# A nanobody against a YozE SAM-like protein

The target was a YozE SAM-like domain-containing protein from Amnibacterium, and the sequence used may represent just one domain. The site lay across helices and loops, mixing polar residues with a hydrophobic patch.

Target sequence: MATLTFPEWLSEQQDRGDEVAAFAKEVAHLTDFPESGGKAIYDGYFETALPALRTVFERAWEEFAAHPEPSAS

Starting nanobody: QVQLVESGGGLVQAGDSLTLSCAASGRTISTYAMGWFRQHPGKEREFVASISPTGAFTYYADSVKGRFTISRDDVKNMVYLQMNSLKPEDTAVYYCAANDGGIGTTRAELYDYWGQGTQVTVSS

A model of the two together, with the target as the first chain:
């Protein structure tokens, strides 16, 4: 029942076969991605990013905010 | 630390196609977002295209959308710009650029490494 940070949750999405999974793989390459925080921290990170990436970030954040907990296995 | 060298420019006629290449050396570019910019005579560099580190996300300036395609080959450490249906207004010096640690941007000032440029001239 551990609560995930956004990057931890996102790292678990890499096998979905959609744009969120592609976005998760991009974030995995970033060494300066914020390790935790609210949406405002990540809004700032993506402020100068390509429009397509900002759109997918918004979608990913909405999913994270609805289901922040890890998948049980 | 990374050096970028563009090639493939030249003189062509309107309607022709060209492929520009950007050879990277010094480091692999697999973690870099890559971009193409161009500079018209007497003007500032303008954004043309960008590709994310994994290649999953691309973005194009409206003026080239549907005609140009950016791609990357991380094994060969190369970035390409396929230019189709060239117009006289595409005449410019084309620059390859790398954004270290970013995911890609249209803002030239955020790119860390730049090539020397290759001239593309499109005659009417």
């Amino acid at each position: 029942m551990a609560t995930l940070t956004f990057p931890e949750w996102l790292s678990e999405q890499q096998d979905r076969g959609d744009e969120v999974a592609a976005f998760a793989k991009e974030v995995a390459h970033l060494t300066d991605f914020p390790e935790s925080g609210g949406k405002a921290i990540y809004d700032g990170y993506f402020e100068t990013a390509l429009p397509a990436l900002r759109t997918v970030f918004e979608r990913a954040w909405e999913e994270f905010a609805a289901h922040p907990e890890p998948s049980a296995s | 630390q990374v050096q970028l060298v563009e090639s493939g420019g030249g003189l062509v006629q309107a309607g022709d196609s060209l492929t520009l290449s950007c050879a990277a050396s010094g480091r692999t570019i697999s973690t870099y977002a890559m971009g193409w910019f161009r500079q018209h005579p007497g003007k500032e560099r303008e954004f043309v295209a960008s590709i994310s580190p994994t290649g999953a996300f691309t973005y194009y300036a409206d003026s080239v959308k549907g005609r140009f395609t950016i791609s990357r080959d991380d094994v060969k450490n190369m970035v390409y710009l396929q230019m189709n249906s060239l117009k006289p207004e595409d005449t410019a010096v084309y620059y390859c650029a790398a954004n270290d640690g970013g995911i890609g941007t249209t803002r030239a000032e955020l790119y860390d490494y730049w090539g020397q440029g290759t001239q593309v001239t499109v005659s009417s």

All structures and outcomes here were predicted by computation, and none was measured. Numbering runs sequentially along each chain, with no antibody scheme applied. Target residues are labelled as such, and all others belong to the binder.

In the starting model, CDR2 residues S52 and T54 hydrogen-bonded to target E26, while F57 lay against target A22, F23, E26, L53 and V56. S50 and Y59 both touched target L50. In CDR3, I103 reached target E26 and L53, and G104 and T105 bonded to the backbone of target L50 and T48, respectively. A script chose the mutations, and each step was built on and compared with the best design so far.

## CDR2 and the helical face

Step 1 paired A56→V with F57→V, and the predicted effect was negative. A56 had only grazed target A22 and E26, whereas the F57 ring had spanned two helices. The variant could not be placed reliably, so its contacts were unknown. Valine was probably too short to replace the ring, although position 56 may also have contributed. Neither mutation was kept.

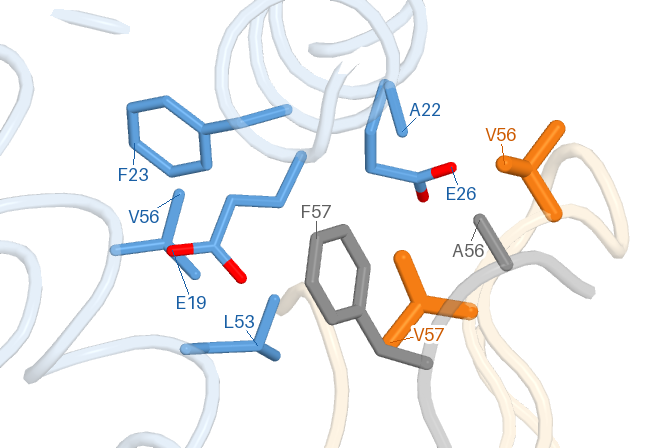
A56→V and F57→V, with old side chains in gray, new ones in orange and target residues, including A22, F23, E26 and L53, in blue. Throughout, dashed lines are the polar contacts of just the one model drawn; only those that persist from model to model count as bonds in the text.

Step 2, F57→L with G104→Y, had a strongly negative predicted effect, and no dependable binding mode emerged. Leucine is hydrophobic but lacks the flat face of phenylalanine. G104 had made a main-chain hydrogen bond with target L50, a close approach that a tyrosine could have crowded. Either change might explain the loss, and both were dropped.

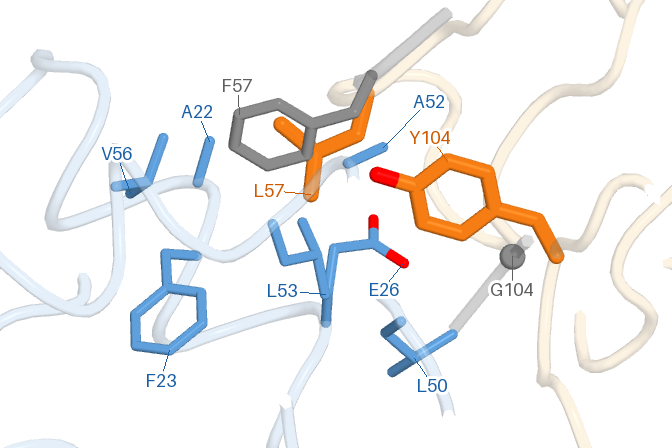
F57→L and G104→Y, shown with target A22, F23, E26, L50 and L53.

For T54→R with F57→L in step 3, the predicted effect was also strongly negative. Arginine might look like a natural partner for target E26, but T54 had already bonded to it at short range, where a long side chain may fit poorly. With the F57 ring also gone and the complex uncertain, the causes could not be separated. The starting design stayed.

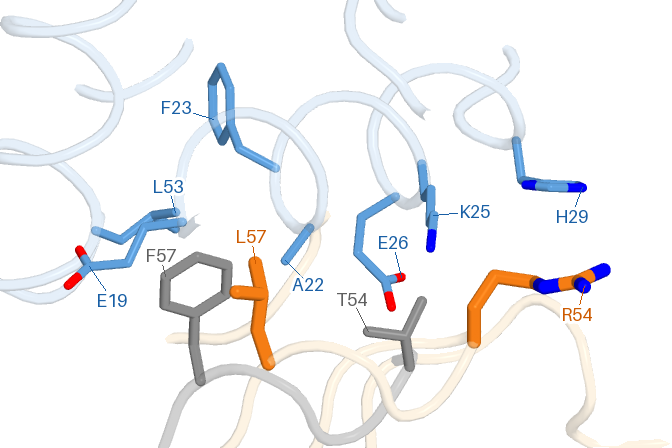
T54→R and F57→L near target A22, F23, K25, E26 and H29.

Step 4 introduced S50→W and S52→K, with a large negative predicted effect. The serines had sat against target L50 and E26, respectively, and their replacements gave no trustworthy arrangement. The likely reading is that at least one position lacked room, even for a lysine whose charge complemented the glutamate. The pair was discarded.

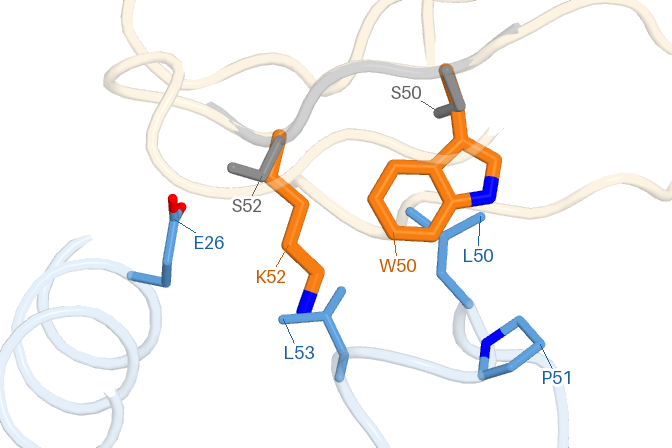
S50→W and S52→K, laid onto the earlier design's pose beside target E26, L50, P51 and L53.

## CDR1, CDR2 and the surface around target H29

Step 5 made the single mutation A33→F, and its predicted effect was strongly positive. Alanine had made no lasting contact, while phenylalanine reached target L30 and L53. Elsewhere, T31 met target H29, framework F47 met target L50 and S52 settled against target E26, which I103 no longer touched. The ring probably filled a gap over the leucines and shielded them from water. F33 was carried forward.

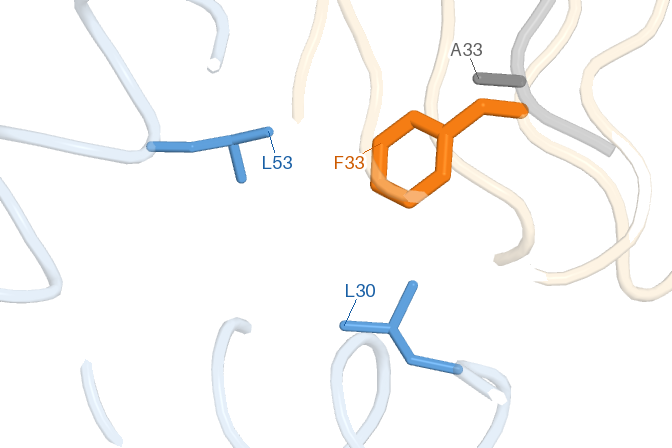
A33→F beside target L30 and L53.

In step 6, S30→K and T54→N together had a positive predicted effect. Position 30 had no persistent target contact before or after. N54 gave up threonine's side-chain hydrogen bond to target E26, kept the backbone bond and added one to target H29. The backbones of G55 and A56 now bonded to target E26 as well. Backbone NH groups in a turn are good partners for a carboxylate, which makes N54 the more plausible contributor, though this step did not isolate it. Both mutations were kept.

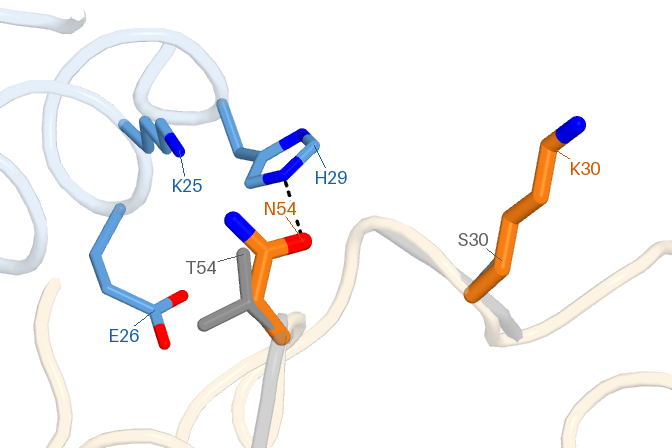
S30→K and T54→N, shown with target K25, E26 and H29.

## CDR3 and the aromatic contacts

Step 7 combined G101→N and G102→L, for a negative predicted effect. N101 kept the main-chain bond to target T31 and added a bond to the backbone of target H29. L102 rested against target D32, which glycine had only brushed. F33 gained target L50, but A56 lost its packing against target E26 and F57 lost target E19. Leucine is a poor neighbour for aspartate, and the CDR2 losses may have outweighed the additions. The glycines stayed.

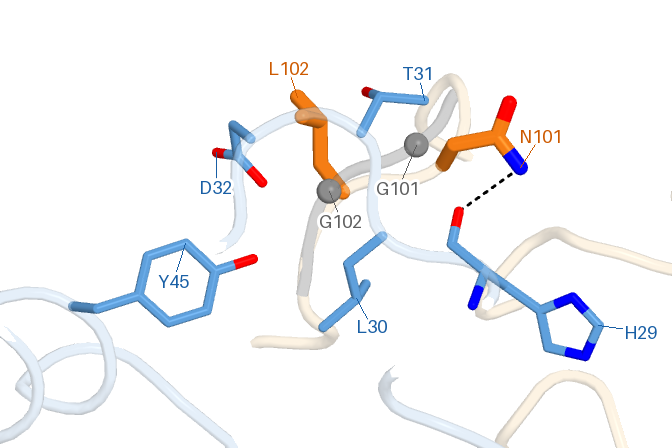
G101→N and G102→L alongside target H29, L30, T31, D32 and Y45.

F33→W and F57→N came in step 8, where the predicted effect was strongly negative. Both phenylalanines had covered hydrophobic surface, including target L53, and the variant's placement was unresolved. Tryptophan may have overfilled one space, or polar asparagine may have left the other poorly covered. Neither went forward.

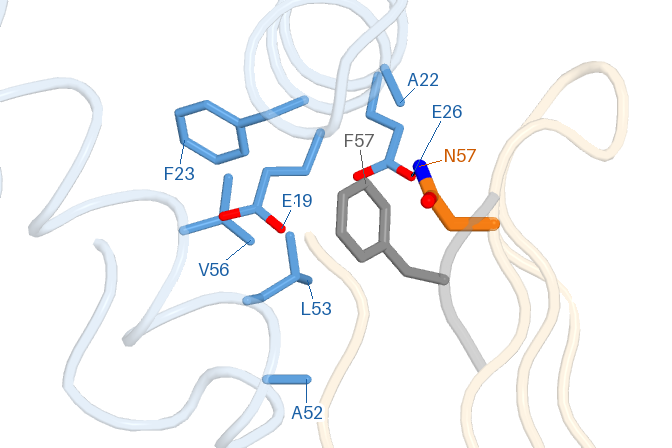
F57→N among target E19, A22, F23, E26, L53 and V56.

Step 9 brought Y59→W and T105→S, and the predicted effect was positive. W59 retained tyrosine's contacts with target L50 and P51 and extended to target A52. S105 made the same hydrogen bond to the backbone of target T48 as threonine had. The broader ring offered the simpler explanation, but the two changes were not tested apart. Both joined the best design so far.

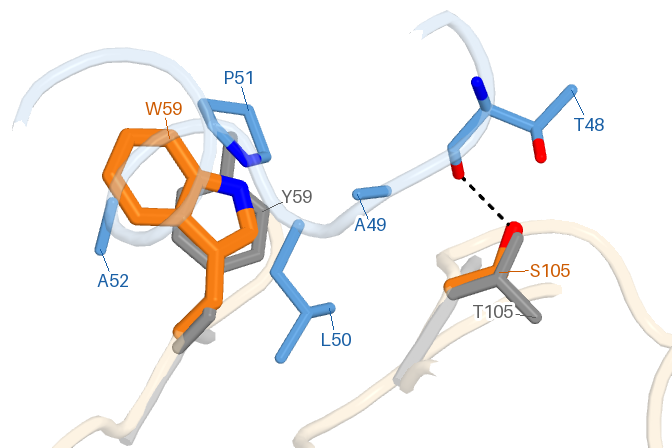
Y59→W and T105→S along target T48, A49, L50, P51 and A52.

## The CDR2 turn at target E26

Step 10 tested S52→E alone, with a strongly negative predicted effect. Serine had tucked against target E26 and hydrogen-bonded to it, and the mutant yielded no credible complex. Glutamate presumably brought both extra bulk and a repelling charge to that spot. S52 was retained.

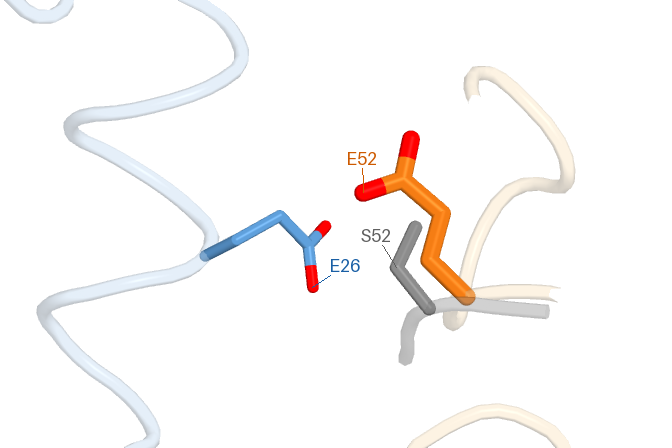
S52→E next to target E26.

With S52→D and P53→D in step 11, the predicted effect was again strongly negative. S52 had engaged target E26, and P53 had leaned on target H29. No reliable geometry was found for the variant, which was dropped. The result fitted the idea that an acid at position 52 is unwelcome even when shorter, although losing proline could also have loosened the turn.

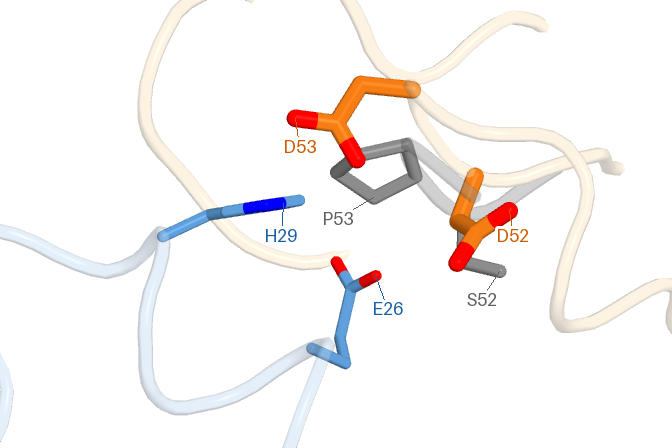
S52→D and P53→D near target E26 and H29.

Step 12 made the reversions N54→T and W59→Y, and the predicted effect was negative. T54 recovered its side-chain bond to target E26, but the bond to target H29 disappeared, as did those from the G55 and A56 backbones to target E26. Y59 fell short of target A52. Since K30 and S105 were still present, at least one of N54 and W59 evidently mattered, and both stayed.

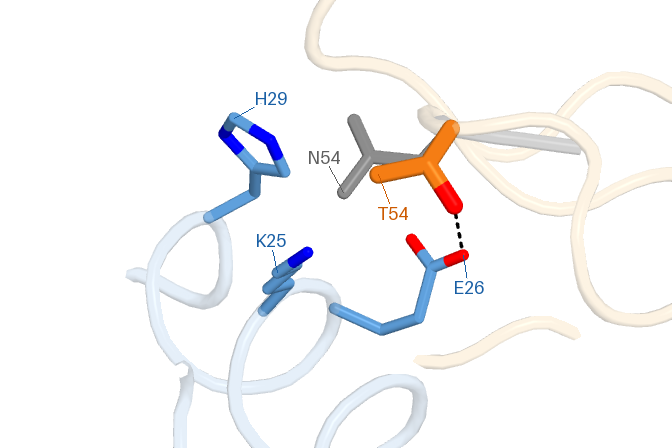
N54→T with target K25, E26 and H29.

N54→G, alone in step 13, had a large negative predicted effect. Glycine preserved the backbone bond to target E26 but lost the packing against it and the hydrogen bond to target H29. The side chain therefore seemed important, through those contacts or by keeping the turn less flexible. N54 was kept.

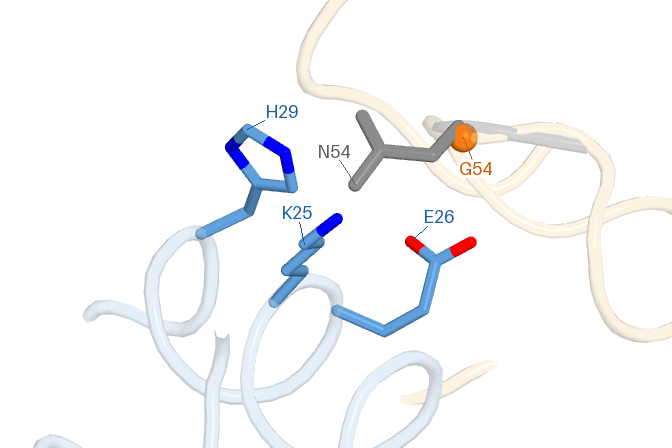
N54→G beside target K25, E26 and H29.

## Around target L50 and A22

Step 14 paired S50→P with A56→I, and the predicted effect was strongly negative. P50 still touched target L50, while I56 contacted target A22 in place of alanine's backbone bond and packing with target E26. N54 exchanged its bond to target H29 for bonds to target A22 and E26, and P53 gained contact with target E26. Meanwhile, F33 lost target L30 and F47 lost target L50. Either a bulkier turn or proline in a strand could have shifted the fit at the expense of hydrophobic contact. Both were discarded.

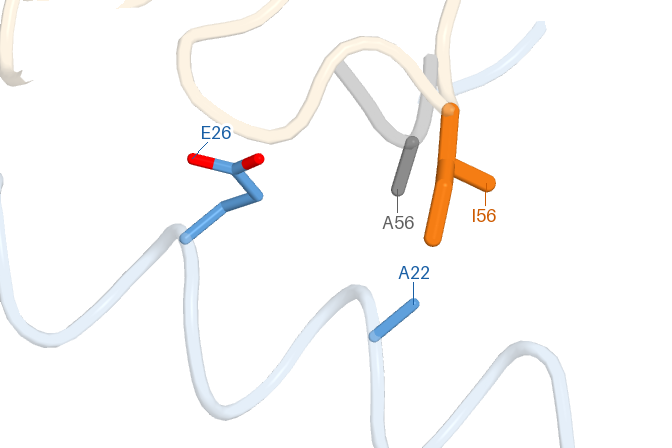
A56→I near target A22 and E26.

In step 15, G104→V and L110→F produced a large negative predicted effect. V104 kept the main-chain bond with target L50 and added packing against it, and position 110 only skimmed target T48 in either form. However, I103 lost target L53 and R107 lost target T48. Valine may have nudged CDR3 out of position, though a role for F110 could not be excluded. The best design so far was unchanged.

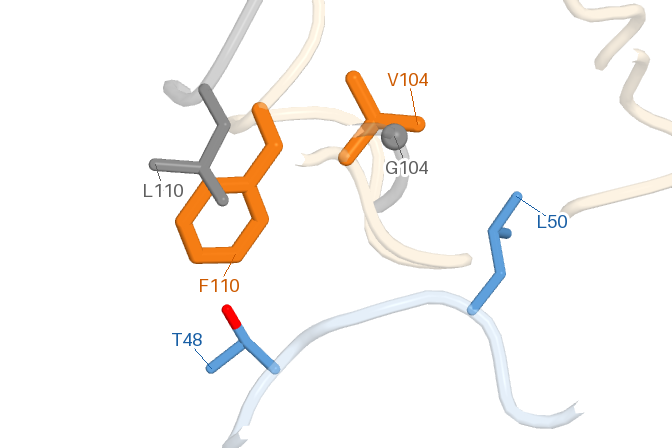
G104→V and L110→F with target T48 and L50.

Step 16 combined F57→Y and G104→N, for a strongly negative predicted effect. The model was too uncertain to show what became of the ring's helical contacts or the backbone bond to target L50. A hydroxyl may have been hard to accommodate at position 57, or position 104 may have had little tolerance for a side chain. Neither mutation was adopted.

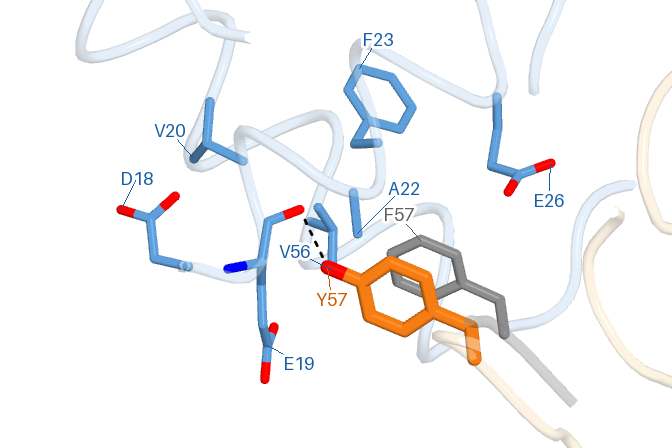
F57→Y among target E19, A22, F23, E26 and V56.

## The whole interface

The overall best design came from step 9 and carried S30→K, A33→F, T54→N, Y59→W and T105→S. Relative to the start, the combined predicted effect was strongly positive, and the interface was modelled with confidence.

Final nanobody: QVQLVESGGGLVQAGDSLTLSCAASGRTIKTYFMGWFRQHPGKEREFVASISPNGAFTWYADSVKGRFTISRDDVKNMVYLQMNSLKPEDTAVYYCAANDGGIGSTRAELYDYWGQGTQVTVSS

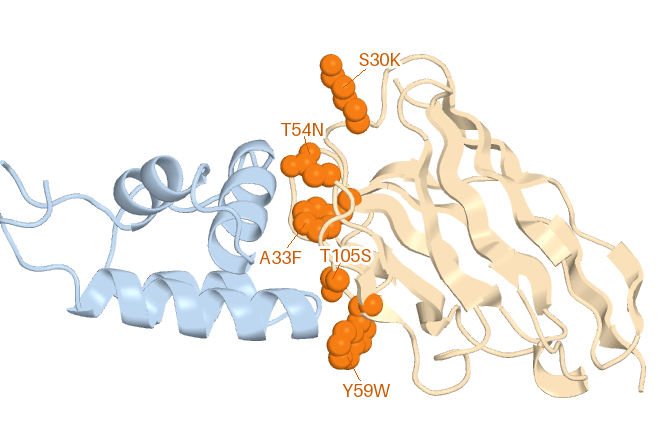
The final complex, with the target in pale blue, the binder in pale orange and side chains that differ from the start as orange spheres.

The predictions favor aromatic cover for the target's hydrophobic patch. The clearest evidence is for F33, over target L30, L50 and L53. They also support W59 over target L50 to A52 and F57 across the helices, although neither position was changed alone.

Around target E26, they favor a compact, uncharged turn: S52 offering a hydroxyl, N54 reaching target H29, and small G55 and A56 supplying backbone hydrogen bonds. In CDR3, the favored pattern keeps glycines at 101, 102 and 104, hydrophobic I103, and a small hydroxyl side chain at 105 for the backbone of target T48.

The clearest things to avoid are an acid at position 52 and glycine at 54. Paired mutations also argue, less directly, against replacing F57 or adding bulk at 50, 56 or the CDR3 glycines. In these predictions, new contacts tended to pay off when the existing hydrophobic cover and backbone hydrogen bonds stayed in place.